# Shaping an antibody Fv against a MerR family regulator

The target is a bacterial transcriptional regulator of the MerR family, or possibly one domain of it.

Target sequence: MTTKRLEQIMMRLPGLNLPERSEYVAWAQLVELTSIEPAQVAELVDLGWITPARTGASEYLFRLRDVYRIHKLMRLVKDLDISFGGGSIIVDLLERIEELEKEIVELRRLV

Starting Fv: VH: QITLKESGPTLVKPTQTLTLTCTFSGFLGSKSDLAFSWIRQPPGKALEWLASIYADNEKVYNPSLKSRLTVTKDTSKNQVVLTMTNMDPVDTATYYCARLLFGYFSYWGQGTLVTVSS VL: DIQMTQSPSSLSTSVGDRVTITCRASQDIDTGLAWYQQKPGKAPKLLIYDTSTLYSGVASRFSGSGSGTDFTFTISSLQPEDVATYFCQQASSWALTFGQGTKLEIK

Here is the predicted structure of the unmutated complex.
Amino acid sequence: MTTKRLEQIMMRLPGLNLPERSEYVAWAQLVELTSIEPAQVAELVDLGWITPARTGASEYLFRLRDVYRIHKLMRLVKDLDISFGGGSIIVDLLERIEELEKEIVELRRLV
Amino acid sequence: QITLKESGPTLVKPTQTLTLTCTFSGFLGSKSDLAFSWIRQPPGKALEWLASIYADNEKVYNPSLKSRLTVTKDTSKNQVVLTMTNMDPVDTATYYCARLLFGYFSYWGQGTLVTVSS
Amino acid sequence: DIQMTQSPSSLSTSVGDRVTITCRASQDIDTGLAWYQQKPGKAPKLLIYDTSTLYSGVASRFSGSGSGTDFTFTISSLQPEDVATYFCQQASSWALTFGQGTKLEIK
Repeated sequence: MTTKRLEQIMMRLPGLNLPERSEYVAWAQLVELTSIEPAQVAELVDLGWITPARTGASEYLFRLRDVYRIHKLMRLVKDLDISFGGGSIIVDLLERIEELEKEIVELRRLV
Repeated sequence: QITLKESGPTLVKPTQTLTLTCTFSGFLGSKSDLAFSWIRQPPGKALEWLASIYADNEKVYNPSLKSRLTVTKDTSKNQVVLTMTNMDPVDTATYYCARLLFGYFSYWGQGTLVTVSS
Repeated sequence: DIQMTQSPSSLSTSVGDRVTITCRASQDIDTGLAWYQQKPGKAPKLLIYDTSTLYSGVASRFSGSGSGTDFTFTISSLQPEDVATYFCQQASSWALTFGQGTKLEIK
């Protein structure tokens, strides 16, 4: 349900220089999918953990990749009862582990 | 844990070019995506915004000072650099770098006082 | 350029009092306004952004309200550590501008 709903509410903004593969989600959809609050979004942006696309309008858009990262973060904070900052580090470490595992698989294919 | 620190000369002669460096640390940023600004404050006076540099390297300058200002960012060195040409005694101020959050300044360096005199 | 005008320019009041500072913009800035605290010899500290949102770690006695051109900053019960100069700043335009400041002292 959540993944299909996220895909249904994604949009592209005309005139924004978008990455080729990226789709974007507006603030309202991000809140519905992740239950993140405005102050929490500002904290993540402030720390440099995510960077929303800035528009000429009053609206900010979030990359789909970052929406999934936020979703993981919100679950970790809730499930482990840990700080928001601690959770963000864990998400980054898990992503790094996944990257290294893919590299190991690729290297083993070459042997 | 997040820190910003300005460095550069504290005394500059009129007509010289000022170069200030802001070294930042403690951010969780990916490879390039931090935005910063330079702000100055003459002794006992209001803050004046000078320049901003955004995550995509877009730069904006105070229109009244634009011809004198250049801002650059080197994410590999965690540095933001301000250059201001043709310094004058009226440019004497404390110069700050700051983290730019949606047009607001969430983190500030301690500031560096730059005095312009002969 | 959007001019930001603060009132009053200075204020002296007692611990426990309610403090109100106003900021007026020369044109409509919607809700794009922040409030900063600056103690002598220190850098400014962000208290409130987007008119009314408290920045992380800021005490709940600080609040902000308004929209358009007229904005208000309030300290519900002044504490000794709140002695400082307070600035508003607009972020509606890419050319960011500050108010001239309000110096707050304790009697």

The site spans a helix running from target P38 to L47, the loop that follows, and a stretch of strands and loops from R54 to F62. Numbering is sequential along each chain, and antibody residues are marked heavy or light. All structures and outcomes here are computed rather than measured, so each statement about binding is a prediction. Every mutant is made from the running best, initially the starting Fv, and compared with it.

## 1. Heavy L101→I

Heavy L101, in CDR-H3, lies against A42, V45 and D46 on the target helix.

The modelled interface improves, and this mutant becomes the running best. Isoleucine keeps the same partners, while neighbouring heavy F102 gains contact with target F62. Branching closer to the backbone may help position the loop.

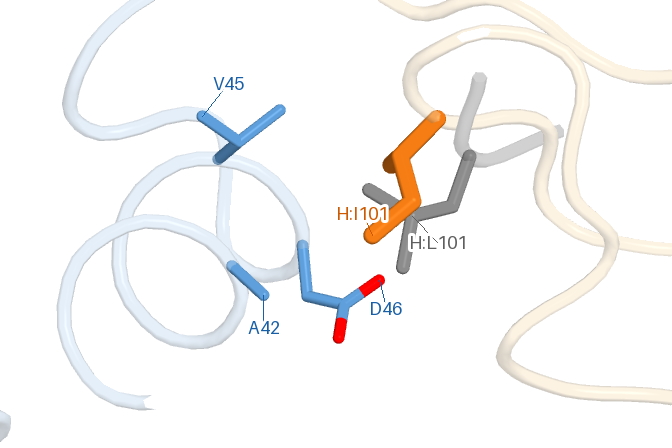
Heavy L101→I beside target A42, V45 and D46, with the old side chain gray, the new one orange and target residues blue. Each close-up shows one of several predicted models, with close polar atoms joined by dashes; some don't hold up in repeat predictions, and the text doesn't count them.

## 2. Heavy D33→Q + heavy Y54→E

Heavy D33 in CDR-H1 touches target T51, and heavy Y54 in CDR-H2 rests against target R54.

Predicted affinity increases, and both mutations are carried forward. Glutamine stays against T51, while glutamate keeps contact with R54 and adds a salt bridge. Charge pairing is a plausible reason, though this mutant cannot separate the two changes.

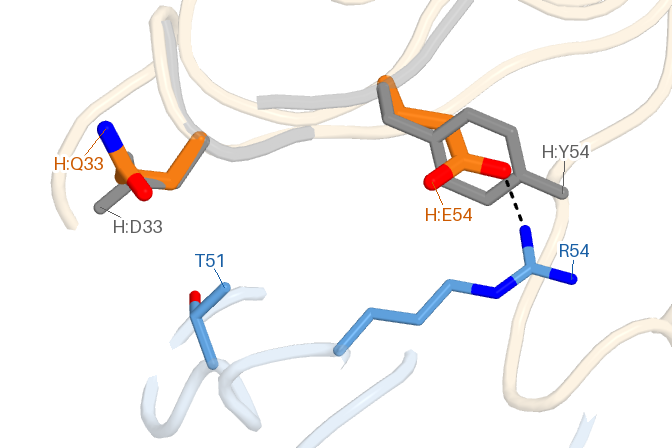
Heavy D33→Q + heavy Y54→E, with target T51 and R54.

## 3. Heavy F27→Y + heavy F102→M

Heavy F27 in CDR-H1 contacts target D46 and L47. Heavy F102 in CDR-H3 sits among target V45, P52, Y60 and F62.

Predicted affinity decreases sharply, so the running best stands. The antibody cannot be placed reliably, leaving no new contacts to interpret. Flexible methionine may fill the hydrophobic patch less well than a ring, but the added hydroxyl at heavy 27 could also contribute.

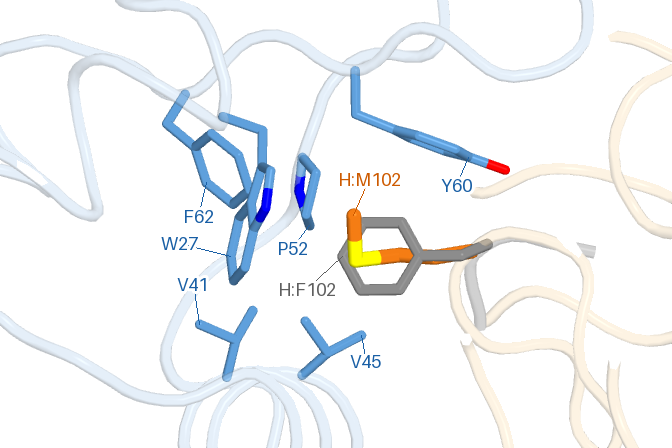
Heavy F102→M, with target W27, V41, V45, P52, Y60 and F62.

## 4. Light W94→D

Light W94, in CDR-L3, covers target R54, G56 and A57.

The modelled interface deteriorates, and tryptophan stays. Aspartate forms a salt bridge with R54 but loses G56 and A57. The broad ring apparently offers more here than another charge pair.

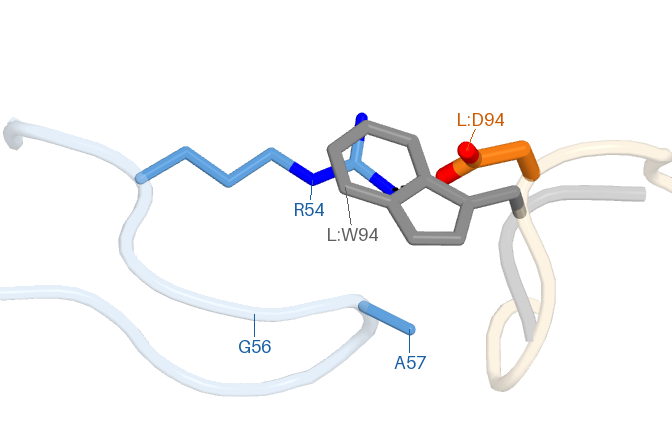
Light W94→D, with target R54, G56 and A57.

## 5. Heavy G29→S + light W94→D

Heavy G29 in CDR-H1 grazes target G48, while light W94 lies across target R54, G56 and A57.

A large decrease in predicted affinity follows, and neither mutation is kept. Aspartate again pairs with R54, and serine only brushes target L47 and G48. Heavy S32 gains a hydrogen bond to the G48 backbone, but heavy Q33 loses its packing against target T51. Since the loss exceeds that of light W94→D alone, replacing glycine probably adds a cost by reshaping CDR-H1.

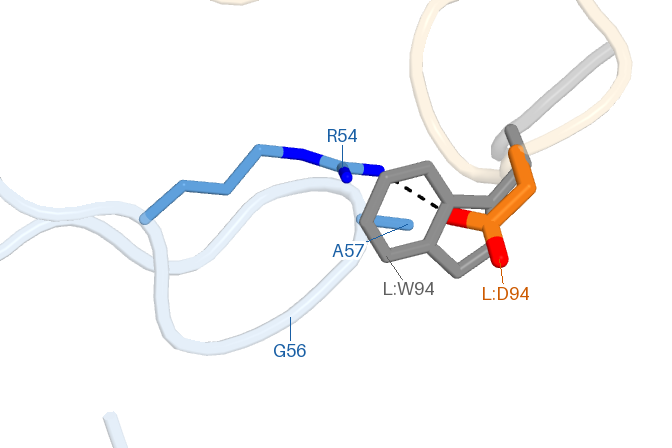
Light W94→D in the double mutant, with target R54, G56 and A57.

## 6. Light Y49→F

Light Y49, a framework residue, touches target A42 and hydrogen-bonds to the backbone of target P38.

The modelled interface improves, and the mutation joins the running best. Phenylalanine gives up the hydrogen bond but contacts both A39 and A42 of the target, and light T53 now reaches A39 too. This alanine-rich helix face seems to suit a nonpolar ring.

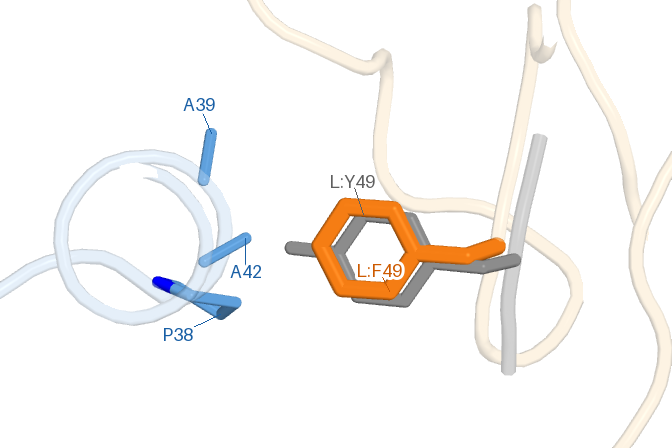
Light Y49→F, with target P38, A39 and A42.

## 7. Heavy R99→H + light T53→F

Heavy R99 in CDR-H3 hydrogen-bonds to the backbone of target V45 and D46. Light T53 in CDR-L2 rests on target P38 and A39.

The modelled interface deteriorates badly, and the pair is dropped. Histidine touches and hydrogen-bonds to D46, but the backbone bonds disappear and heavy F27 loses D46. The new phenylalanine contacts only P38, which light F49 also reaches. Losing arginine's reach to the end of the helix may be the main cost, though neither mutation is isolated.

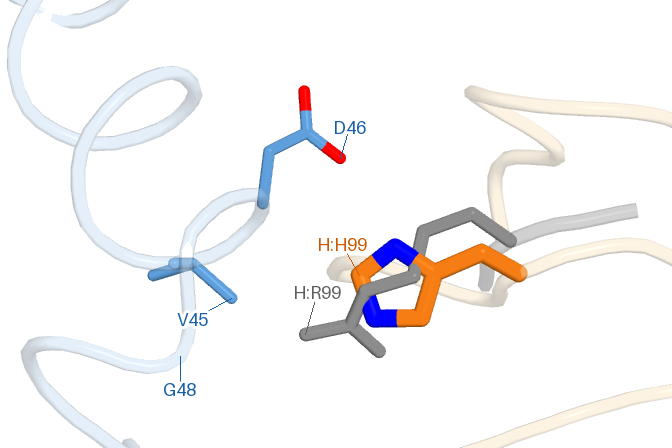
Heavy R99→H, with target V45, D46 and G48.

## 8. Light A91→L

Light A91, in CDR-L3, makes only glancing contact with target A57 and S58.

Predicted affinity decreases, so alanine remains. Leucine's contacts are just as faint and do not explain the loss. Its bulk may crowd the antibody's own loops.

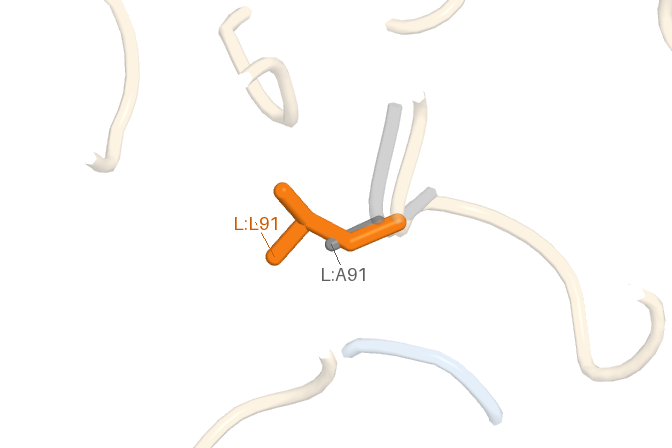
Light A91→L, with no target residue close enough to be drawn.

## 9. Light T53→N

Light T53 meets the target helix at P38 and A39.

Predicted affinity is essentially unchanged, and the running best keeps threonine. Asparagine holds P38 but loses A39, while light F49 picks up P38. These small shifts may cancel.

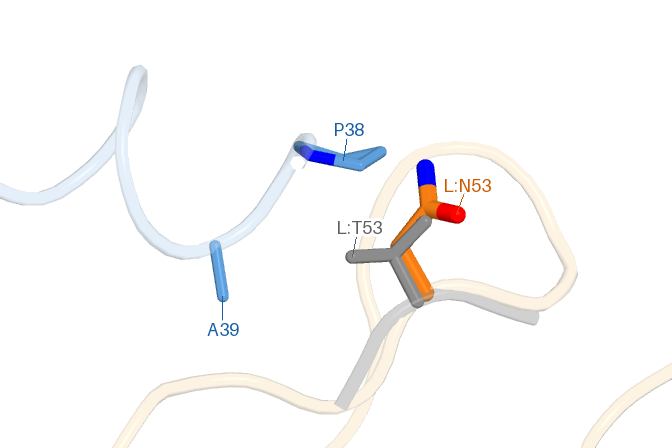
Light T53→N, with target P38 and A39.

## 10. Heavy E54→V

Heavy E54 lies against target R54 and forms a salt bridge with it.

With valine, the modelled interface deteriorates, so glutamate is retained. Valine scarcely reaches R54, and light W94 loses its contacts with target R54 and G56. Glutamate probably both pairs with the arginine and holds it where the tryptophan can cover it.

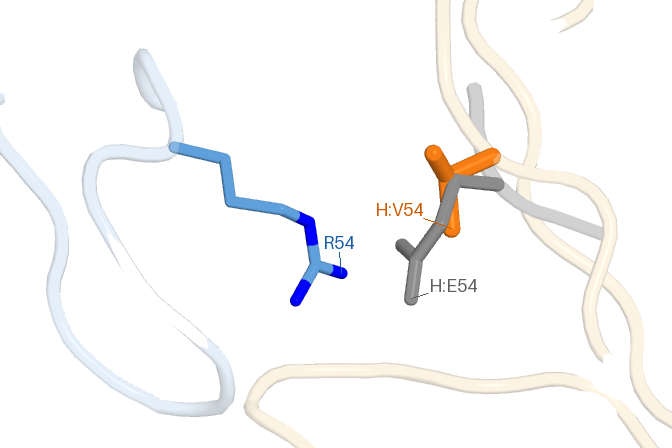
Heavy E54→V, with target R54.

## 11. Heavy Q33→D + light S92→K

In the running best, heavy Q33 touches and hydrogen-bonds to target T51. Light S92 in CDR-L3 skims target A57 and S58.

The modelled interface holds level, and neither change is adopted. Aspartate touches T51 without the hydrogen bond, and lysine remains peripheral. This suggests that heavy Y54→E mattered more in mutant 2, although the lysine could mask a cost here.

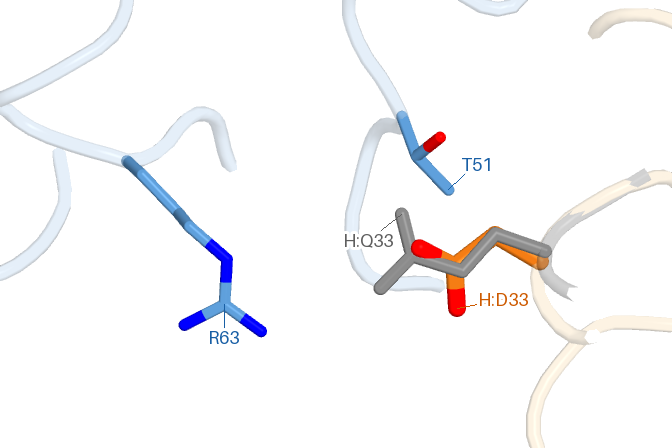
Heavy Q33→D, with target T51 and R63.

## 12. Heavy I101→L + light G32→S

Heavy I101 contacts target A42, V45 and D46. Light G32, in CDR-L1, has no consistent target partner.

Predicted affinity hardly moves, and the running best stands. Leucine keeps the same contacts, and serine just reaches target S58. Given mutant 1, either serine offsets the return to leucine or isoleucine's advantage is modest in this background.

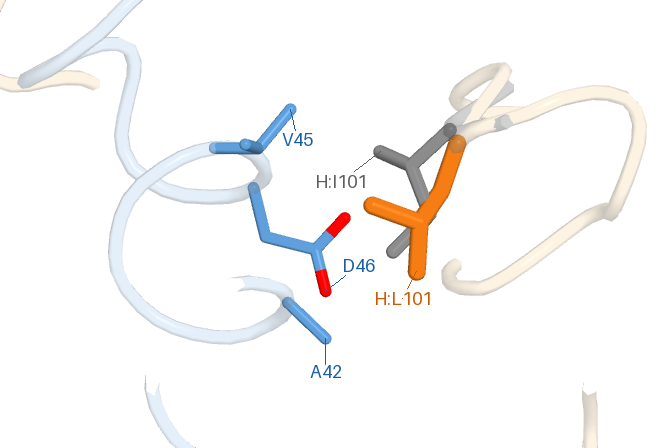
Heavy I101→L, with target A42, V45 and D46.

## 13. Heavy R99→H + heavy F102→R

Heavy R99 bonds to the backbone of target V45 and D46, while heavy F102 nestles among target V41, V45, P52, Y60 and F62.

Predicted affinity decreases steeply, and both mutations are discarded. The modelled complex is too uncertain to read contacts from. A charge in the hydrophobic patch is probably costly, but heavy R99→H also features in the large loss of mutant 7, so either change could be responsible.

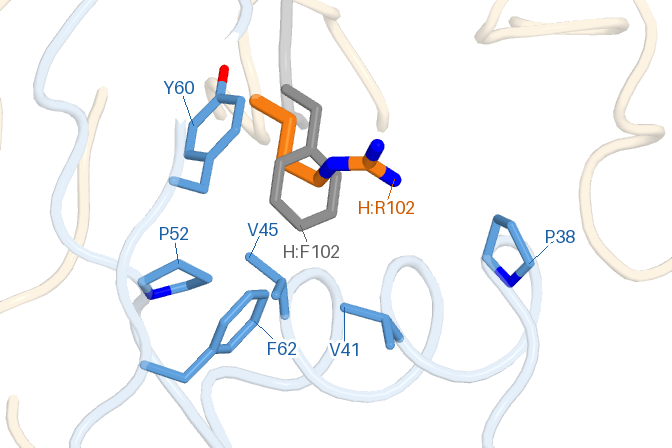
Heavy F102→R, with target P38, V41, V45, P52, Y60 and F62.

## 14. Heavy F27→K

The ring of heavy F27 leans on target D46 and L47.

No clear change in predicted affinity results, and phenylalanine stays. Lysine only grazes L47, heavy I2 loses that residue, and heavy L28 loses its backbone hydrogen bond to it. Instead, heavy G29 and S30 form backbone-to-backbone bonds with target L47 and G48, respectively. CDR-H1 appears to compensate by shifting.

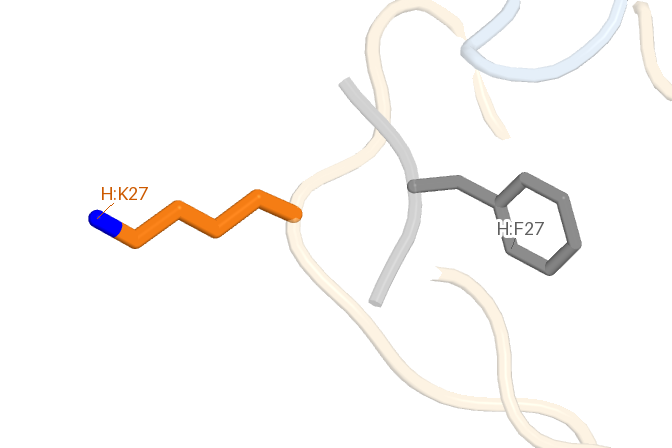
Heavy F27→K, with the old binder laid onto the new pose and no target residue close enough to be drawn.

## 15. Light S92→G

Light S92 sits at the rim of the site, just within reach of target A57 and S58.

The modelled interface neither improves nor deteriorates, so serine is kept. Glycine makes the same faint contacts, suggesting that this side chain contributes little.

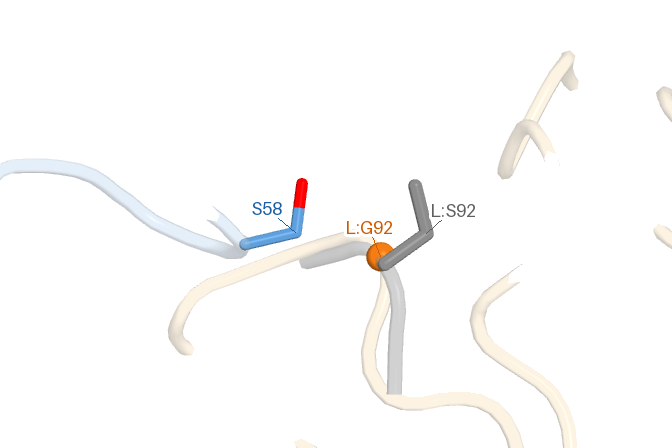
Light S92→G, with target S58.

## 16. Light A91→E

Light A91 brushes the target loop at A57 and S58.

The modelled interface deteriorates severely, leaving the running best as it is. Glutamate presses against S58 and light Y55 gains target A42, while light T53 loses target A39. Together with the leucine result, this suggests a cramped position, where partly burying a charge adds a further penalty.

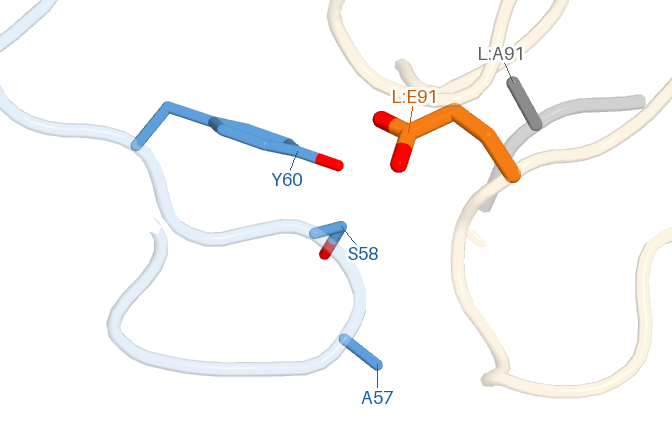
Light A91→E, with target A57, S58 and Y60.

## 17. Heavy L28→I

Heavy L28, in CDR-H1, touches target L47, and their backbones share a hydrogen bond.

Predicted affinity stays about the same, and leucine remains. Isoleucine preserves both interactions and adds target W49, while heavy G29 gains a backbone bond to L47. The contacts alone do not explain why these additions bring no benefit.

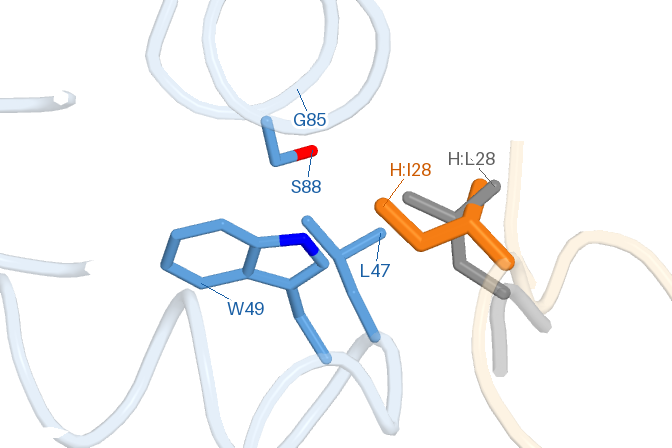
Heavy L28→I, with target L47, W49, G85 and S88.

## 18. Light L54→I

Light L54, in CDR-L2, has marginal contact with target A39.

The modelled interface is much as before, and the mutation is not kept. Isoleucine is equally marginal, probably lying too far out for its shape to matter.

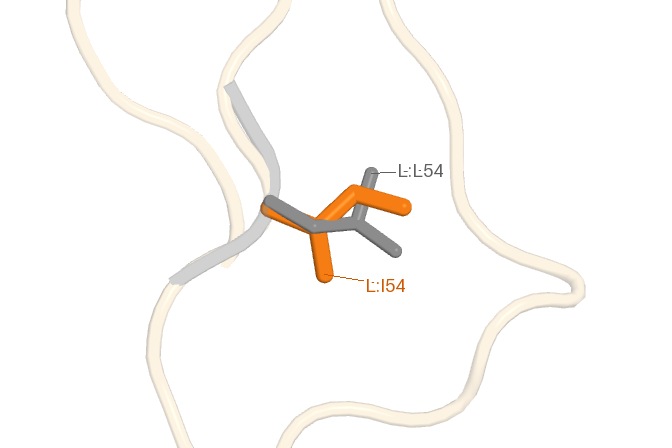
Light L54→I, with no target residue close enough to be drawn.

## The final design

The overall best is mutant 6, carrying heavy D33→Q + heavy Y54→E + heavy L101→I + light Y49→F. Its predicted affinity is far higher than that of the starting Fv, and its interface is modelled with confidence.

Final Fv: VH: QITLKESGPTLVKPTQTLTLTCTFSGFLGSKSQLAFSWIRQPPGKALEWLASIEADNEKVYNPSLKSRLTVTKDTSKNQVVLTMTNMDPVDTATYYCARLIFGYFSYWGQGTLVTVSS VL: DIQMTQSPSSLSTSVGDRVTITCRASQDIDTGLAWYQQKPGKAPKLLIFDTSTLYSGVASRFSGSGSGTDFTFTISSLQPEDVATYFCQQASSWALTFGQGTKLEIK

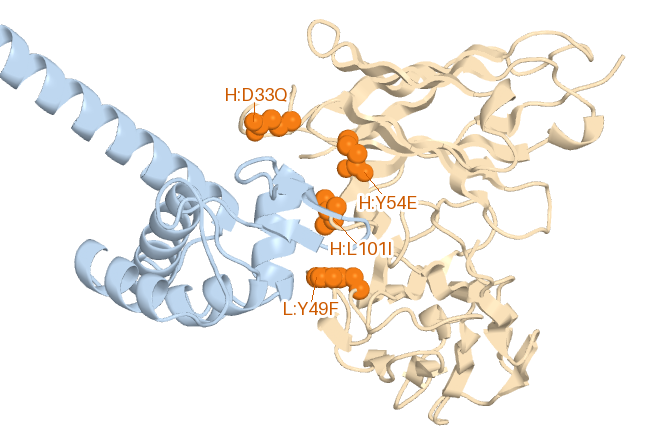
The final complex, with the target pale blue, the antibody pale orange and side chains that differ from the start as orange spheres.

## What this target wants from a binder

Along the target helix, the predictions favor nonpolar side chains: light F49 against A39 and A42, isoleucine or perhaps leucine at heavy 101 against A42 and V45, and heavy F102 among V41, V45, P52, Y60 and F62. Near the end of the helix, heavy R99 bonds to the target backbone, while heavy S106 and light Y55, both untested, hydrogen-bond to target D46. Heavy R99 and F102 look best preserved, since every mutant replacing either fares far worse, though always with a second mutation present.

Around target R54, the predictions favor an acid at heavy 54 together with the broad ring of light W94. They disfavor removing that acid, trading the ring for aspartate, or enlarging light A91, especially with a negative charge. Heavy 29 is probably best left as glycine.

Heavy 27, 28 and 33 and light 32, 53, 54 and 92 each accept at least one substitution with little predicted effect. An extra hydrogen bond or salt bridge is no guarantee of progress: the models favor it where the surrounding packing survives.